The starting design was a 66-residue, three-helix minibinder modelled against adenine phosphoribosyltransferase from Methanococcus maripaludis. Its second helix lay along the target and made most of the contacts, flanked by smaller contributions from the other two. All structures, and every gain, loss or lack of change described here, were computed rather than measured.

Target sequence: MDLRKKIRIVENFPIEGISFKDVTPILKDPKAMKHTTKEIAKYLEDKNVDVVVGPEARGFLFGVPVAHELDIGFVPVRKPGKLPYKTFSVDYALEYGSDSLEIHSDGIEKGQNVAIVDDLLATGGTVLGVSKLVEKLGGHVSALNFVIELTELKGRDKLKGYDIQSLVKYDL

Starting design: LSAADLKEIARAADEFRKMDEDDQKQILDLLVHLVRKKAAAGDKKAVAEYGRALAEIVRIAREQFH

In silico complex, binder last:
């Protein structure tokens, strides 16, 4: 299956010169969604992954099906104040400021192999933050997995040292 | 800035406000990159134009994520 045909490109949105990538047609298409899930799970099958982690919101949409395919659990990462119970947090840099993420303190056990799943790799800031949360809990990040990569944003450079999968690549 | 430029920036800002946070992050990353790319090319007109749009969109993002 050619997933590129299932990604909507909205040219000059919201302003001229921006080529916006929309993953939502994948969600509507059960064959595309199954293909996406199986390609990510296939990449992970030899990495002894114990748990999948994904940031809200679209990391949940792809991370949960991958965890289900692998017959393992999923642990959400959310904005501060969204997860009840005890959490750990990380601050991370964005191109335009900073942000914070939280995970449950019991979400990862020390020594566990963790796969991180999200929809888009752009500059890599968000997923680097998620990786640091996992490592703070004593987990090992086995792979970072994305549906779309915007290669000119150089997210892979920020994430050097991690194993990175992306299913569809655009320059921008 | 002309009235047409301000109108386009206002329209883009309105669209940005309606997006979910994941889409807003994609737009911000792309716009920052576009400004940097135009600056590297020495395109001062484009830097001024896209920089103004970026400043307005960053202002909105700070209002929503503060």
């Amino acid at each position: 299956m050619d997933l590129r045909k299932k990604i909507r490109i909205v040219e000059n949105f919201p302003i001229e010169g921006i080529s916006f990538k929309d993953v939502t047609p994948i969600l509507k298409d059960p064959k595309a969604m199954k293909h996406t899930t199986k390609e990510i799970a296939k990449y992970l099958e030899d990495k002894n992954v114990d748990v999948v982690v994904g940031p809200e919101a679209r990391g949940f949409l792809f991370g949960v099906p991958v965890a289900h395919e692998l017959d393992i659990g999923f642990v959400p990462v959310r904005k501060p104040g969204k997860l009840p119970y005890k959490t750990f947090s990380v601050d991370y840099a964005l191109e335009y400021g900073s942000d914070s993420l939280e995970i449950h303190s019991d979400g990862i056990e020390k020594g566990q192999n963790v796969a991180i799943v999200d929809d888009l790799l752009a500059t890599g800031g968000t997923v680097l933050g998620v990786s640091k949360l996992v490592e703070k809990l004593g987990g090992h990040v086995s792979a970072l997995n994305f549906v779309i990569e915007l290669t000119e944003l150089k997210g892979r450079d920020k994430l050097k040292g991690y194993d990175i999968q992306s299913l569809v690549k655009y320059d921008l | 800035l002309s009235a047409a430029d301000l109108k386009e920036i206002a329209r883009a800002a309105d669209e940005f406000r309606k997006m979910d946070e994941d889409d807003q992050k994609q737009i911000l990353d792309l716009l920052v990159h576009l400004v940097r790319k135009k600056a590297a090319a020495g395109d001062k007109k484009a830097v001024a134009e896209y920089g103004r749009a970026l400043a307005e969109i960053v202002r909105i993002a700070r209002e929503q994520f503060h």

Binder residues D20, D22 and D23 formed salt bridges with target R58, while binder I27, L30 and L31 covered hydrophobic parts of the target's P14–F20 stretch. Each mutant was compared with the template, the best design up to that point.

## Q26I in helix 2

Q26I was predicted to be neutral. The glutamine had rested against target F20, K21 and L120 and hydrogen-bonded to the K21 backbone, whereas isoleucine kept only L120. New contacts elsewhere, including a salt bridge from binder D22 to target K79, may have offset the losses.

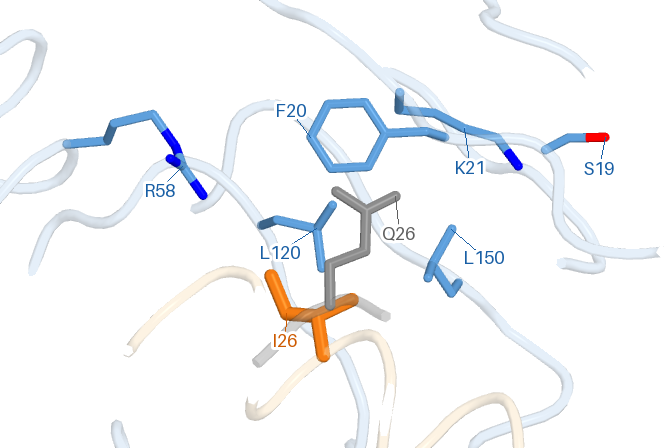
Q26I, with the old side chain in gray, the new one in orange, and target residues including F20, K21 and L120 in blue. In every panel, a dashed line is a polar contact in that particular model; the text counts only contacts that most of the models share.

## A12M in helix 1

The A12M mutant scored level with the template. Alanine had touched both P14 and I15 in the target loop, and methionine touched only P14, so the extra bulk added no partner.

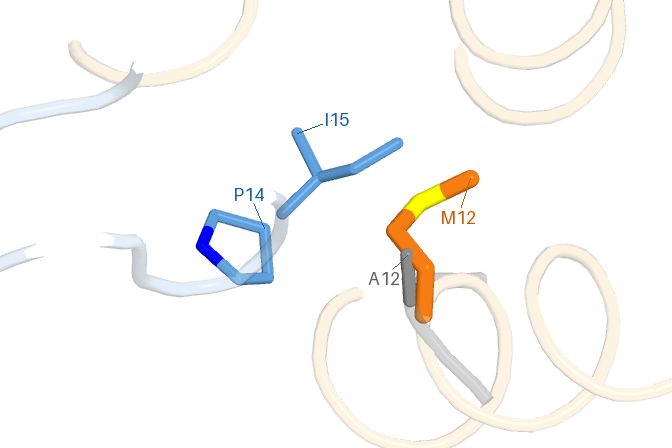
A12M beside target P14 and I15.

## D22H in helix 2

Predicted affinity was lower with D22H. Aspartate had made a salt bridge with target R58 and hydrogen bonds to the backbone of A57 and R58. Histidine stayed against R58 but exchanged these bonds for one to target D119, suggesting that its bulky ring suited the site poorly.

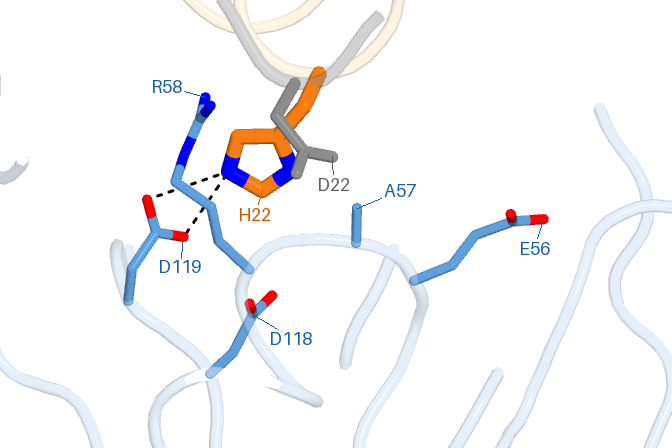
D22H with target A57, R58 and D119.

## D22N in helix 2

D22N left predicted affinity about the same. Asparagine lost the salt bridge and backbone bond to target R58, yet still lay against it and bonded to the backbone of target A57. Taken with the histidine result, this implied that a compact hydrogen-bonding group mattered more than charge.

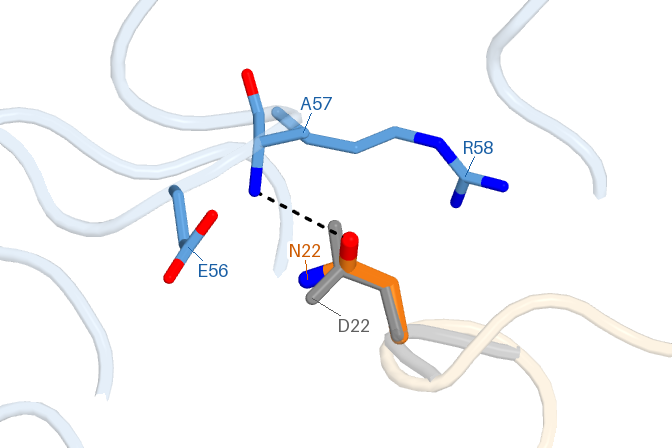
D22N with target E56, A57 and R58.

## V58L in helix 3

V58L was computed to be neutral. Leucine met target Y96 as valine had, and a new contact between binder F65 and target L94 brought no evident advantage.

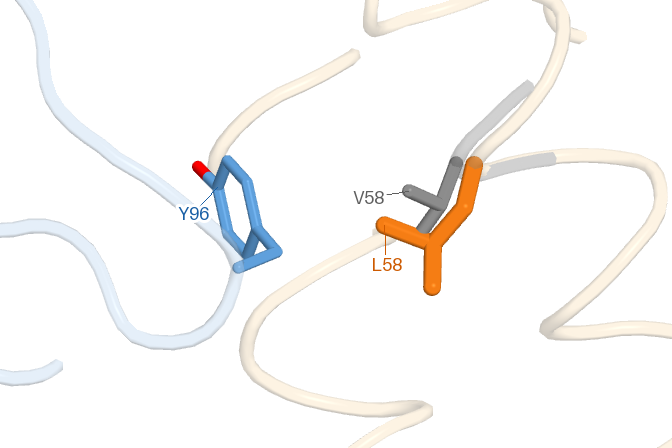
V58L next to target Y96.

## D29E in helix 2

The D29E mutant scored on a par with the template. Glutamate preserved the contacts with target A122 and T123 and added a hydrogen bond to the T123 backbone. Binder K25 meanwhile lost its bond to target Y92, possibly cancelling the gain.

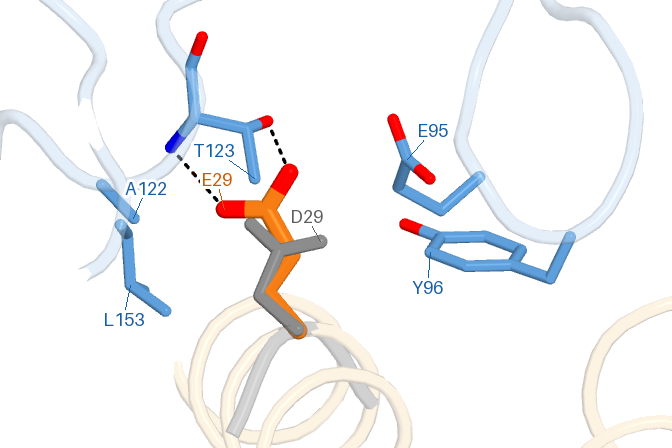
D29E near target A122 and T123.

## A12T in helix 1

A12T made no appreciable difference to predicted affinity. Like methionine, threonine retained target P14 and gave up I15. Binder E15 also parted from target F13, a contact that appeared dispensable.

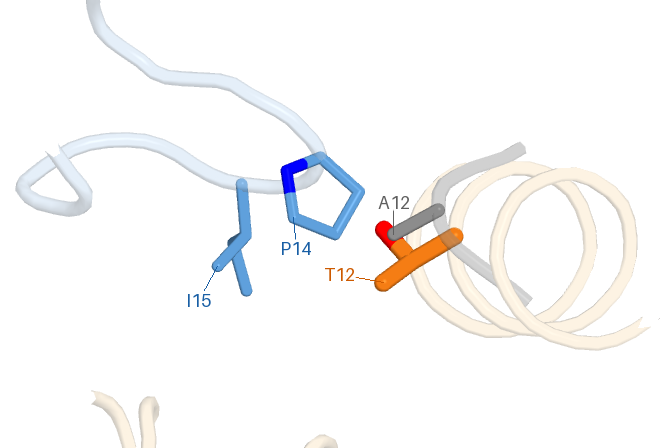
A12T beside target P14 and I15.

## Y50R in helix 3

The predicted effect of Y50R was neutral. Tyrosine had hydrogen-bonded to the backbone of target E16. Arginine instead lay along target I15 and E16 and paired with the E16 carboxylate, apparently an even exchange.

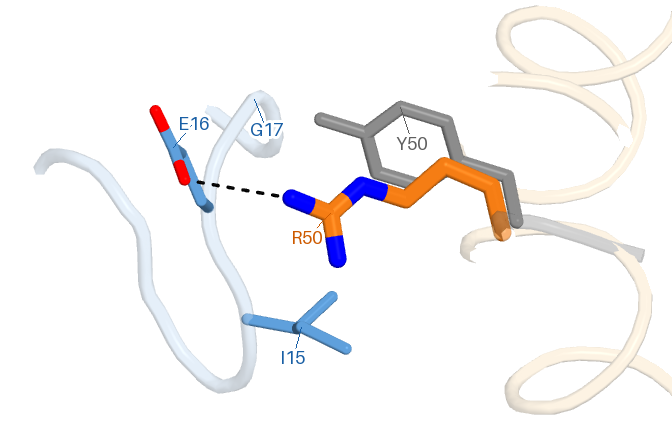
Y50R with target I15, E16 and G17.

## A12E in helix 1

A12E was computed to be unfavorable. Glutamate kept target I15 and bonded to the E16 backbone but left P14, and among other shifts binder Q26 lost its hold on target K21. Since methionine and threonine had been tolerated, negative charge beside a largely hydrophobic loop bearing its own glutamate seemed a likelier cause than size.

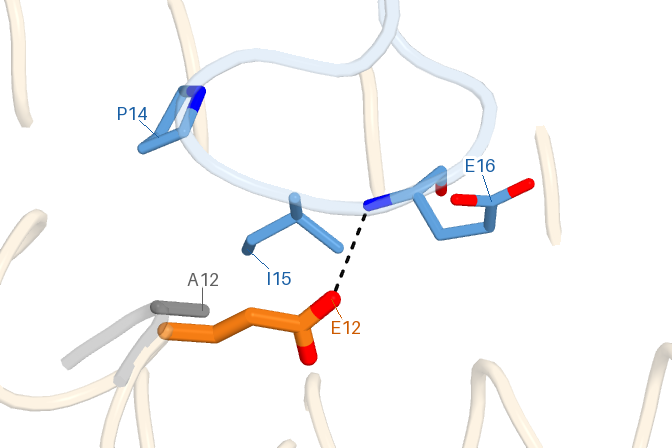
A12E with target P14, I15 and E16.

## M19L in the loop after helix 1

M19L scored above the template and was carried forward. Methionine had contacted target F13 and P14, and leucine contacted F13 alone, so the contacts did not explain the improvement. A less flexible hydrophobic side chain may have been easier to settle against the aromatic ring.

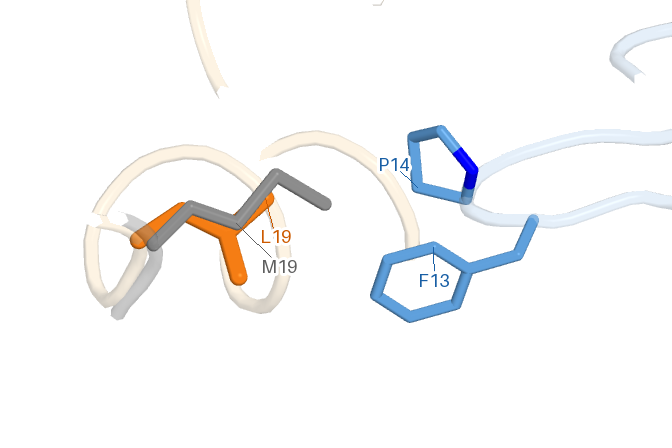
M19L beside target F13 and P14.

## Q26E in helix 2

On the M19L template, Q26E was predicted to be strongly deleterious. Glutamate remained against target F20 and L120 but lost K21 and its backbone hydrogen bond, while binder D22 lost part of its contact with target R58. Isoleucine had given up the same K21 bond without penalty, which pointed to the cost of burying a charge among hydrophobic side chains.

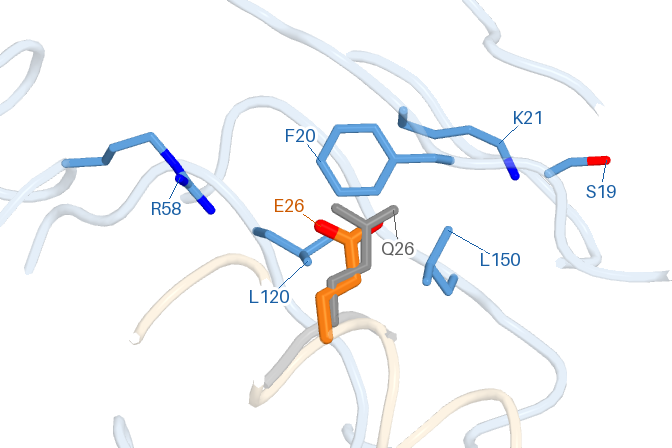
Q26E among target F20, K21, R58 and L120.

## K37N in helix 2

Predicted affinity was essentially unchanged by K37N. The salt bridge to target E152 disappeared, as did a hydrogen bond from binder H33 to that residue, and asparagine found no lasting partner. Such charge pairs often contribute little when water competes for them.

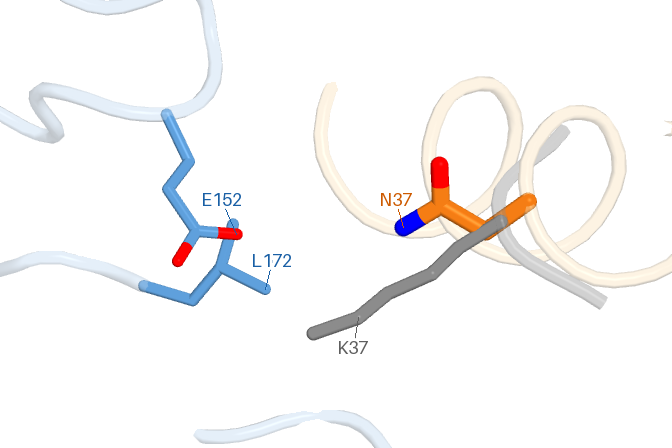
K37N near target E152 and L172.

## V32N in helix 2

V32N scored about the same as the template. A nonpolar contact with target E95 became a hydrogen bond, while binder D29 lost its bond to target T123. The position seemed to accept either chemistry.

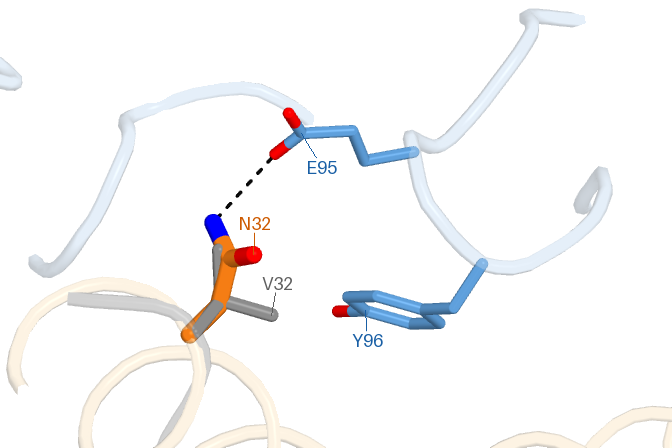
V32N with target E95 and Y96.

## R36K in helix 2

R36K was predicted to be neutral. Lysine reproduced arginine's salt bridge with target E95, suggesting that either cation sufficed, although the bond between binder D29 and target T123 was again lost.

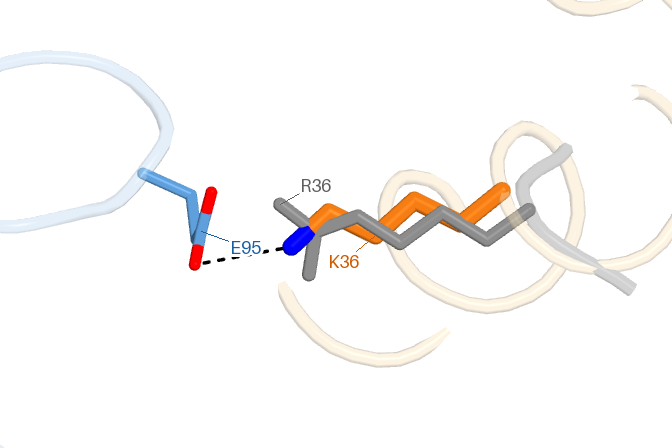
R36K opposite target E95.

## E49F in helix 3

E49F was computed to be favorable and joined M19L in the template. Glutamate had made no persistent contact with the target, whereas phenylalanine reached target I15. Covering this hydrophobic side chain probably outweighed the loss of the hydrogen bond between binder H33 and target E152.

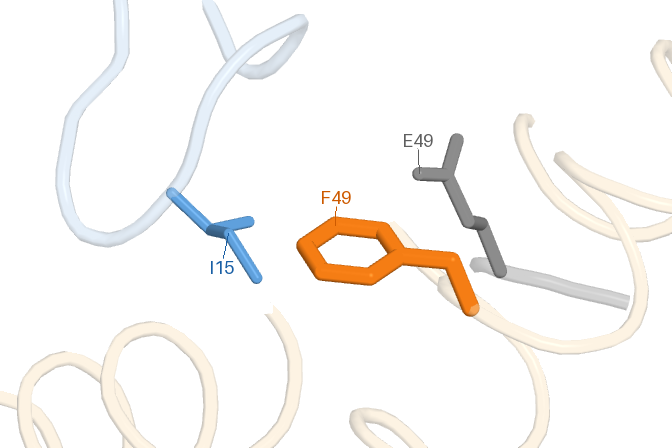
E49F next to target I15.

## R36K alongside M19L and E49F

Repeated on the updated template, R36K again had little effect on predicted affinity. The salt bridge to target E95 persisted, this time with no contact lost elsewhere, and arginine was retained.

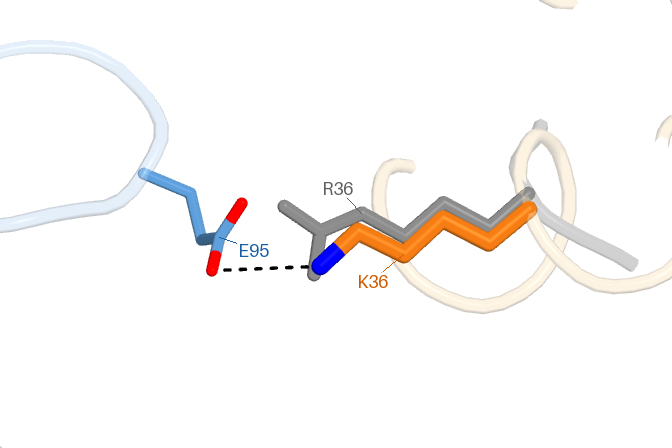
R36K and target E95.

## Y50E in helix 3

The Y50E mutant scored below the template. Tyrosine had leaned on target E16 and bonded to its backbone, but glutamate only grazed it. Because arginine had been tolerated on an earlier template, lost contact and repulsion between like charges were more plausible causes than a need for the ring.

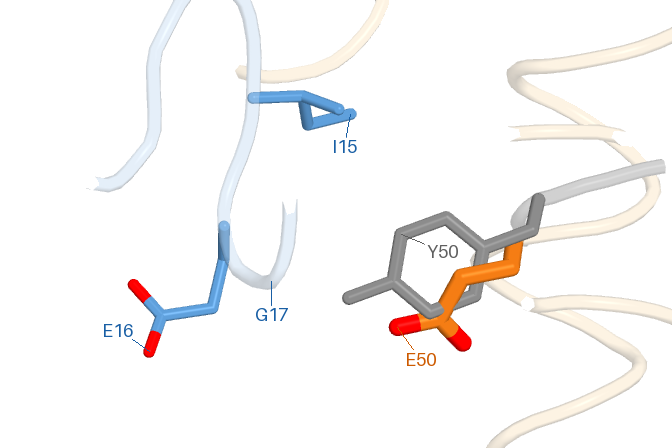
Y50E with target I15, E16 and G17.

## A61H in helix 3

Predicted affinity was higher with A61H, which was kept. Alanine had lacked a stable target partner, and histidine settled against target Y96. Binder H66 also gained a contact with target D99, while binder K25 lost its bond to target Y92. Fuller coverage of the Y96 ring, already met by binder L28 in the starting design, was a likely source of the benefit.

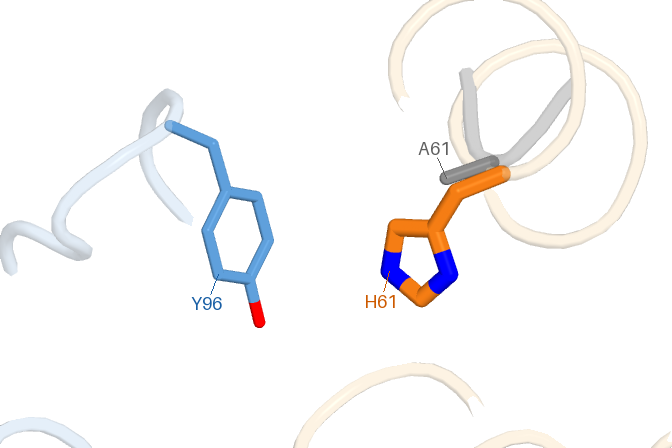
A61H next to target Y96.

## The resulting design and the target's preferences

The best design combined M19L, E49F and A61H. It scored far above the starting design, and its interface was predicted with confidence.

Final design: LSAADLKEIARAADEFRKLDEDDQKQILDLLVHLVRKKAAAGDKKAVAFYGRALAEIVRIHREQFH

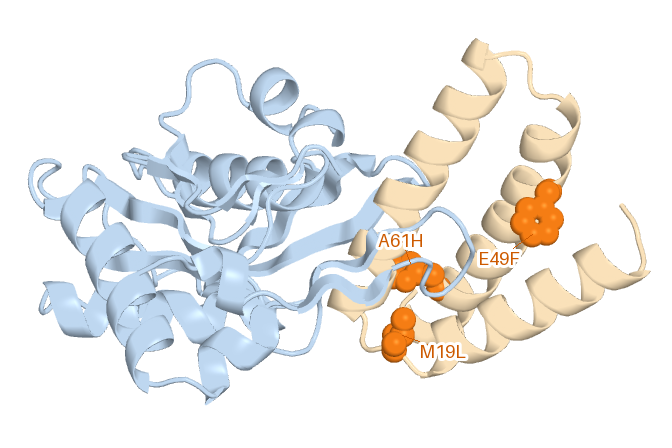
The final complex, with the target in pale blue, the binder in pale orange, and the side chains introduced by M19L, E49F and A61H as orange spheres.

The predictions favored a binder built around helix 2, with hydrophobic I27, L30 and L31 over target P14, I18 and F20, and an acidic cluster around target R58. Within that cluster, binder position 22 was best served by a short hydrogen-bonding side chain, aspartate or asparagine. Position 26 called for an uncharged residue, with glutamine and isoleucine faring alike.

Around this core, the predictions favored packing against the target's hydrophobic and aromatic loop residues: leucine at binder position 19 against F13, phenylalanine at 49 against I15, and histidine at 61 against Y96. Binder position 50 suited a side chain able to engage target E16, either tyrosine or arginine. The substitutions tested at binder positions 29, 32, 36, 37 and 58 mattered little, as did uncharged ones at 12. The models argued against histidine at 22, glutamate at 12 or 50 near target E16, and above all glutamate at 26, against target F20 and L120.